User: The target is an HPt domain-containing protein from Campylobacterota, possibly a single domain of it: MLREILRDNLDELLLAIQKIARAFEIVQGQYVDAEDINQIKRMIHSLKGSLQAIGMHDEAAAAIELEEEIFRFLNNTGDKGIYIGKEEVNGWFTRLNAIEFSLKGYMF

The starting minibinder is: MLTAAERRERIRANLIAAVRRELDRRDLAESVSDAEITEAVDEYRPEFDKGPRALGRIFESAIRRLVRRARRRARR

The two are predicted to dock like this:
């Protein structure tokens, strides 16, 4: 049952992950405003909701952790906006890619 | 339907590809050989059957180890 439900949703989940990854690439290494960060946070929140809806709770928990990590950047807003360093984005990519690989792991 | 052995080989191939892709994204692909990537993934081979969450942790561990090695080499 879980494997069948995931198979029906996997393409959409992978597309959502790809969109998040593209957003990470766009913000990497530059100053952004709070709304740019909030948009990324909303994309991850939606991914979490989709994962929860189909019973993928471990993967949803990983998305929650990523969402919380990104949310902490809003607490560091300065006069120029929020700087998004490469090392922080590398950590975000590693977490996102681990979620992706876990999803694919159900299909092996 | 995959056998257990075929499943483990598919996991191995996908982990190697994912690790290589992430190293490329970080501009570290020339600092880590294909053999080193394969060796790092194969170290976790006994854990391939521990479930999908374990696969995510294996990916993260392999990346962390190989990135650390690559950065030490770049400083020399």
């Amino acid at each position: 049952m879980l494997r069948e439900i995931l198979r029906d949703n996997l393409d959409e989940l992978l597309l959502a992950i790809q969109k998040i990854a593209r957003a990470f690439e766009i913000v990497q290494g530059q100053y952004v405003d709070a709304e740019d960060i909030n948009q990324i946070k909303r994309m991850i929140h939606s991914l979490k909701g989709s994962l929860q809806a189909i019973g993928m709770h471990d993967e949803a928990a990983a998305a929650i952790e990523l969402e919380e990590e990104i949310f902490r950047f809003l607490n560091n807003t300065g006069d120029k906006g929020i700087y998004i360093g490469k090392e922080e984005v590398n950590g975000w990519f590693t977490r996102l890619n681990a979620i992706e690989f876990s999803l694919k792991g159900y299909m092996f | 339907m995959l056998t257990a052995a075929e499943r483990r080989e598919r996991i191995r191939a996908n982990l190697i590809a994912a690790v290589r892709r992430e190293l490329d994204r970080r501009d570290l692909a020339e600092s880590v050989s294909d053999a080193e990537i394969t060796e790092a993934v194969d170290e976790y081979r006994p854990e391939f059957d521990k479930g999908p969450r374990a696969l995510g942790r294996i990916f993260e561990s392999a990346i962390r180890r190989l990135v650390r090695r690559a950065r030490r080499r770049a400083r020399r």

How does it sit?

Expert: Its helices 1 and 3 lie against a mostly helical target surface. From helix 1, R7, R10, I11 and N14 gather around target F108, while N14, L15 and A18 meet target F101. Farther along, E22, R25 and R26 make hydrogen bonds. Helix 3 adds L55 against both phenylalanines, with P52, R53, F59 and E60 extending the interface. All structures and binding outcomes here are computed predictions, not measurements.

User: What happens with E to K at position 22 and R to E at position 71?

Expert: E22 hydrogen-bonds to target N97, and R71, in helix 3, grazes target E87 and N90. The design scores far below the start, which remains the incumbent. The model cannot place it reliably, and either charge reversal could be responsible.

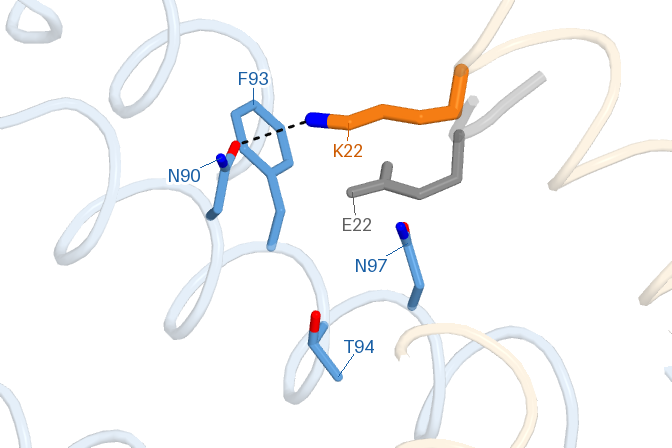
E to K at position 22, with the old side chain gray, the new one orange, and target N90, F93, T94 and N97 blue. Each close-up shows one of several predicted models, with close polar atoms joined by dashes; a bond that most other predictions lack is treated as absent in the text.

User: And R to P at position 53?

Expert: R53, near the beginning of helix 3, forms a salt bridge with target D58. The edit is a large predicted gain, and this design becomes the incumbent. Proline still touches D58, and the backbone of binder G56 gains a hydrogen bond to target S102. Proline's ring may steady the helix's first turn, outweighing the lost charge pair.

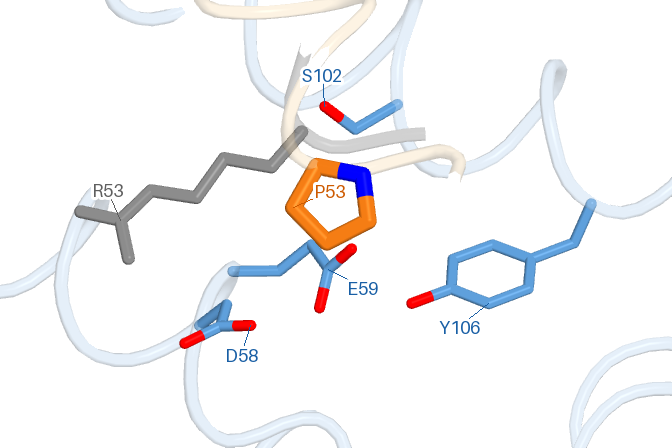
R to P at position 53, with target D58, E59, S102 and Y106.

User: What about D to E at position 27 with R to K at position 71?

Expert: In the incumbent, loop residue D27 pairs with target K86, and R71 with target E87. Predicted binding is about the same, so neither edit is kept. K71 preserves its salt bridge while E27 loses steady contact, suggesting the loop's bridge is dispensable.

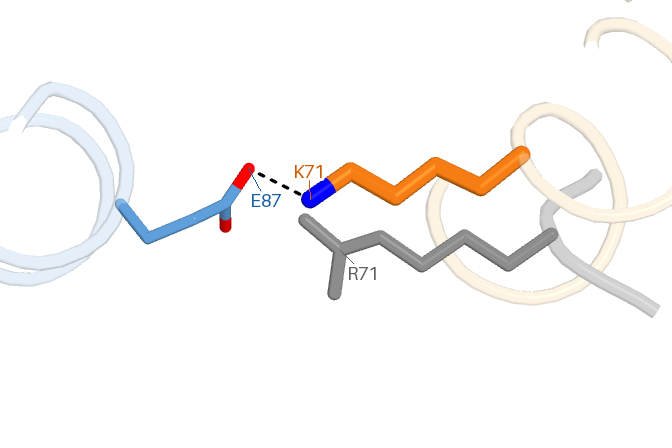
R to K at position 71, beside target E87.

User: N to W at position 14, plus R to Q at position 25?

Expert: N14 touches target F101 and F108; R25 hydrogen-bonds to target N90 and rests against F93. This design scores below the incumbent. Tryptophan additionally reaches target K104 and G105, but glutamine only brushes target N97, and helix 3 loses contacts, including the G56 hydrogen bond. Either edit might shift the binder's seating.

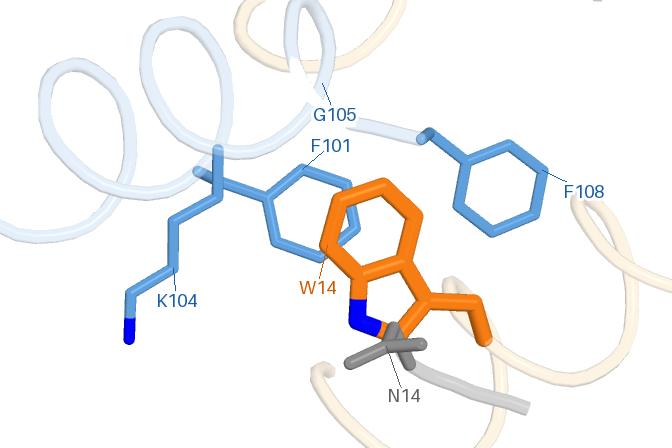
N to W at position 14, with target F101, K104, G105 and F108.

User: How does L to M at position 55 fare?

Expert: L55 lies against target F101 and F108. Methionine is predicted to weaken binding greatly. It keeps both neighbors and adds target G105, but the G56 hydrogen bond goes, as does binder R7's contact with F108. Leucine's shorter, branched shape probably fits better.

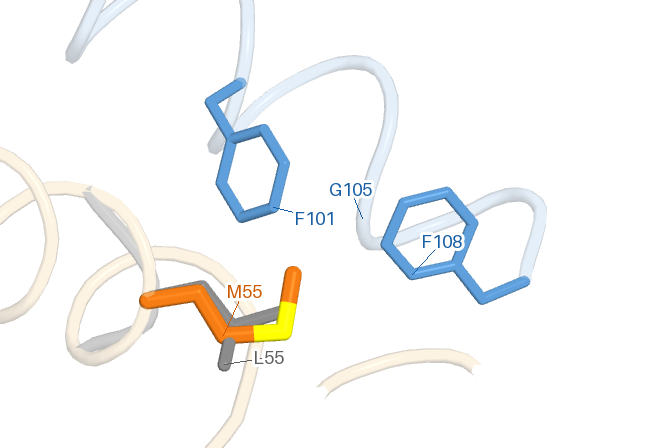
L to M at position 55, among target F101, G105 and F108.

User: A to P at position 18, with R to K at position 25?

Expert: A18 touches target F101, and R25 meets target N90 and F93. The pair brings a large predicted loss. P18 still meets F101, but lysine hardly reaches its partners, and binder R7 and I11 leave target F108. Proline in mid-helix disrupts backbone hydrogen bonding, a plausible cause, though it is not isolated here.

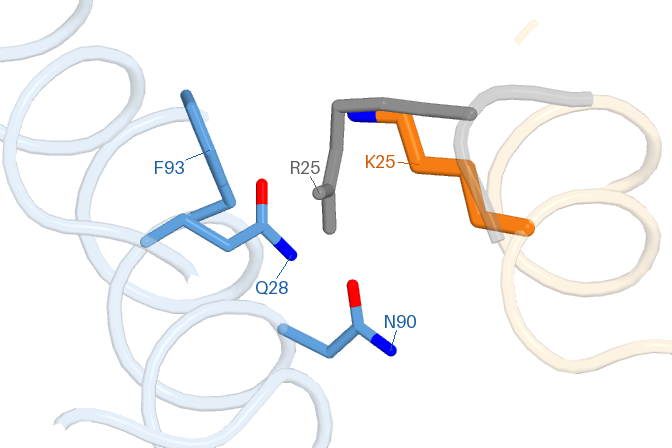
R to K at position 25, with target Q28, N90 and F93.

User: What does E to A at position 60 do?

Expert: E60, in helix 3, rests on target T94 and A98. The design scores level with the incumbent, which stays. Alanine only skims those residues, so the longer side chain seems to contribute little.

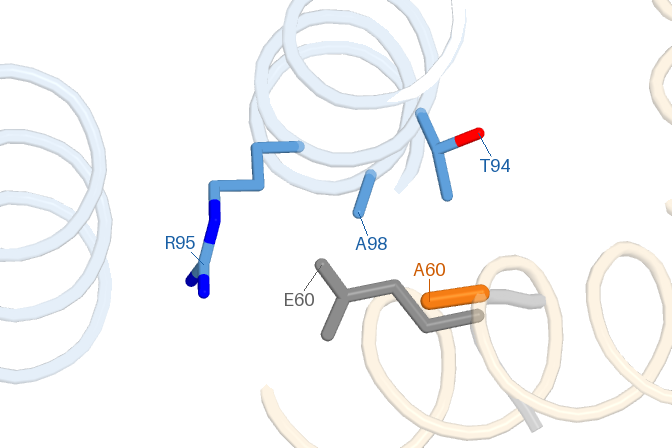
E to A at position 60, with target T94, R95 and A98.

User: And L to Y at position 28?

Expert: L28 sits in a loop without lasting target contact. Predicted binding hardly changes, and the edit is dropped. Tyrosine finds no steady partner either, which probably explains the tie.

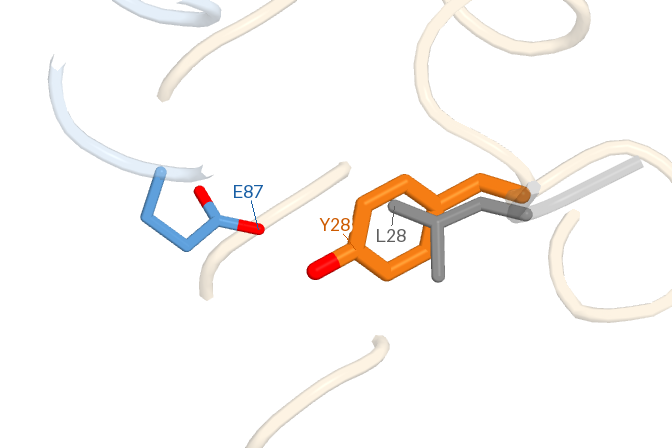
L to Y at position 28, with target E87.

User: What about N to F at position 14?

Expert: N14 lies against target F101 and F108. With phenylalanine, the design is predicted to bind far worse. The ring adds target K104, but binder E22 loses a hydrogen bond to target T94. Together with the tryptophan design, this suggests that bulk here disturbs contacts elsewhere.

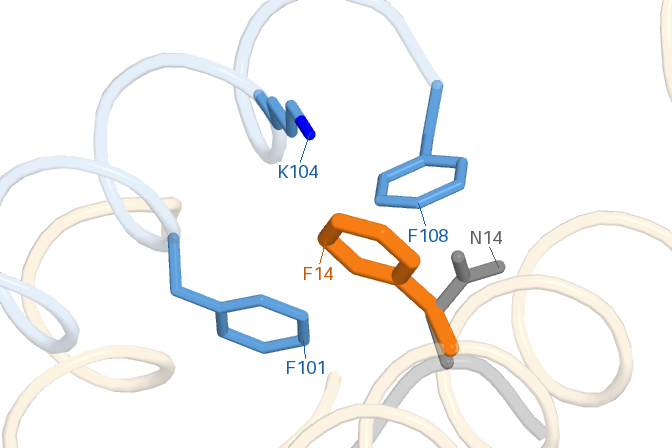
N to F at position 14, with target F101, K104 and F108.

User: P to N at position 53?

Expert: P53 touches target D58. Asparagine scores far below it and leaves no trustworthy binding arrangement. That fits the idea that proline's rigidity matters here.

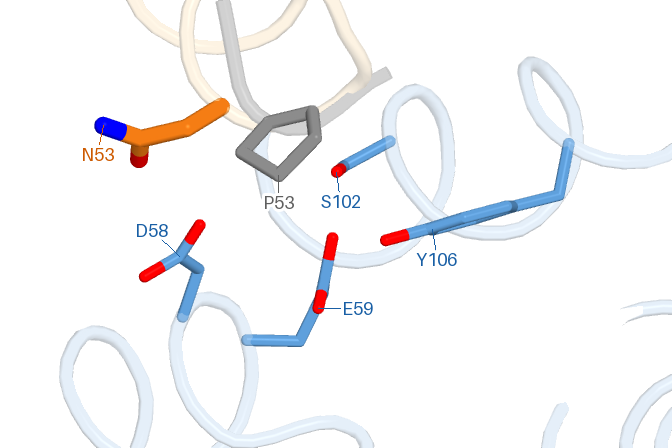
P to N at position 53, with target D58, E59, S102 and Y106.

User: How about R to K at position 26?

Expert: R26, at the end of helix 1, hydrogen-bonds to target T94 and the backbone of target N90. The prediction is essentially unchanged, and the incumbent stands. Lysine makes the same bonds, apparently an adequate substitute.

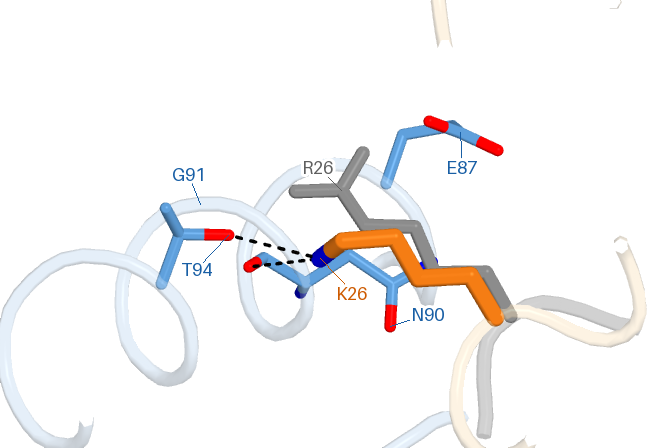
R to K at position 26, with target E87, N90, G91 and T94.

User: L to I at position 2, together with E to M at position 22?

Expert: L2, in a loop, has no regular target partner; E22 hydrogen-bonds to target T94 and N97. By the model, this design is less likely to bind. I2 stays uninvolved, while methionine lies against target F93 and N97. Binder R25 trades target N90 for a salt bridge with target E25. The lost hydrogen bonds may matter in this setting, but the edits are not separated.

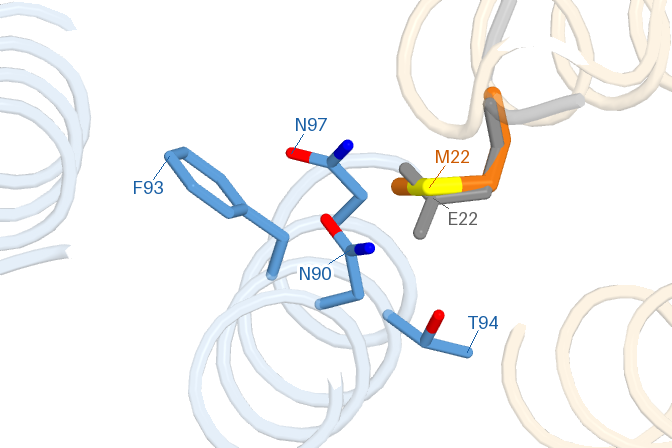
E to M at position 22, with target N90, F93, T94 and N97.

User: R to L at position 10 and R to W at position 71?

Expert: R10 leans on target F108, and R71 pairs with target E87. The predicted loss is large. No dependable complex emerges, so contacts cannot show which replacement is costly.

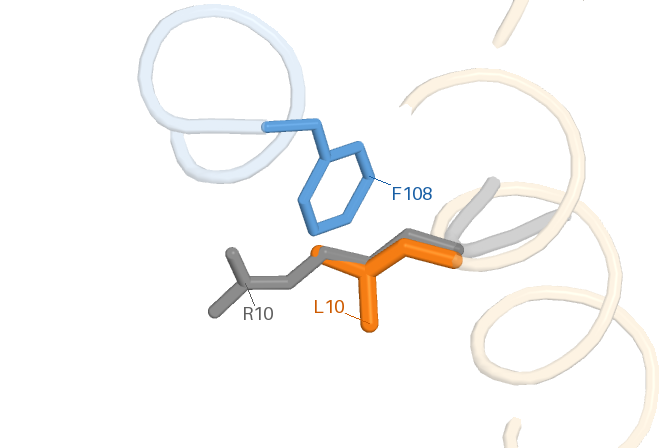
R to L at position 10, overlaid on the earlier design's pose beside target F108.

User: What of I to Y at position 11 with P to Y at position 53?

Expert: I11 touches target F108, and P53 target D58. The design is predicted to bind much worse, and its placement is uncertain. Losing proline could suffice, as the asparagine design suggests, so the effect of Y11 is unknown.

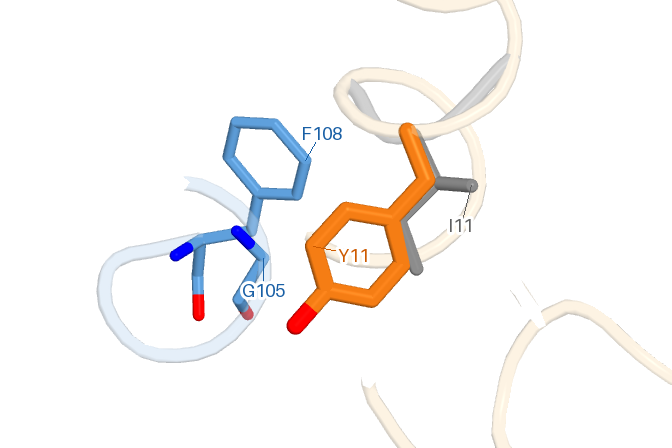
I to Y at position 11, overlaid on the earlier design's pose with target G105 and F108.

User: L to F at position 15, plus R to F at position 26?

Expert: L15 touches target F101, while R26 bonds to target N90 and T94. The pair is predicted to strengthen binding, and both edits join P53 in a new incumbent. F15 meets F101, and F26 rests on N90 without arginine's hydrogen bonds. Binder E22 engages T94 more closely. Aromatic packing may help, though neither edit can be credited alone.

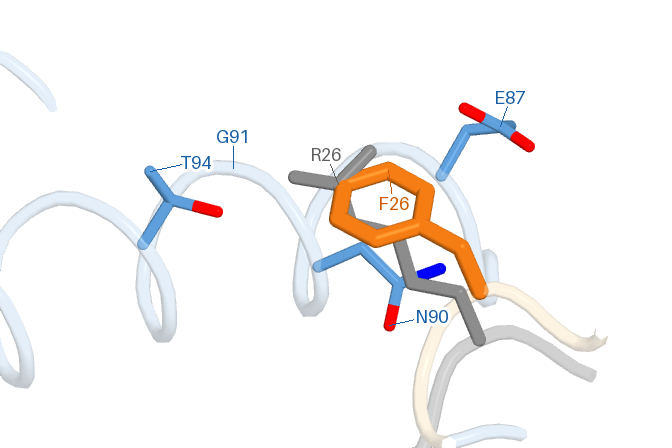
R to F at position 26, with target E87, N90, G91 and T94.

User: And E to F at position 22?

Expert: E22 hydrogen-bonds to target T94 and N97. The design scores about even with the incumbent, so glutamate stays. F22 lies against target N90, F93 and T94, and binder F26 reaches target V89 and F93. Here, added packing may offset the lost bonds.

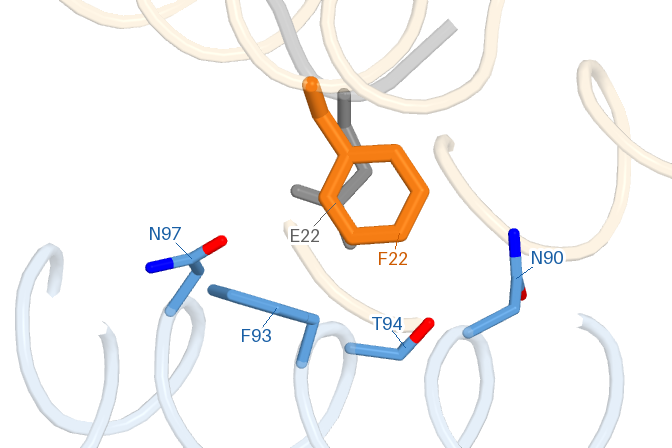
E to F at position 22, with target N90, F93, T94 and N97.

User: Which design is best overall?

Expert: The one carrying F15, F26 and P53, which scores far above the start and has a confidently predicted interface: MLTAAERRERIRANFIAAVRRELDRFDLAESVSDAEITEAVDEYRPEFDKGPPALGRIFESAIRRLVRRARRRARR

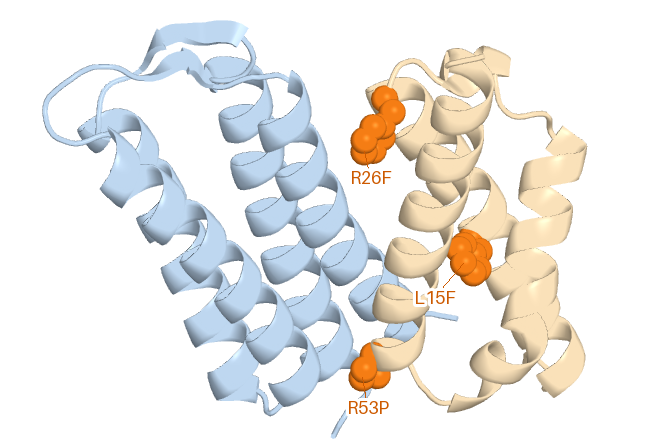
The final complex, with the target pale blue, the binder pale orange, and side chains that differ from the start as orange spheres.

User: What does this target want from a binder?

Expert: The predictions favor close-fitting cover for target F101 and F108, supplied by binder R7, R10, I11, N14, F15 and L55. Shape matters there: leucine is preferred to methionine at 55, and compact asparagine to an aromatic ring at 14. Proline at 53 is the clearest single preference, and phenylalanines at 15 and 26 are favored as a pair.

Position 22 suits glutamate bonded to target T94 and N97, or phenylalanine when F15 and F26 are present. Positions 27, 28 and 60 tolerate the replacements tried, and 71 accepts arginine or lysine opposite target E87. The predictions argue against replacing P53 and, less certainly because the edits are paired, against proline at 18, reversing the charges at 22 and 71, or giving up R10 or R25.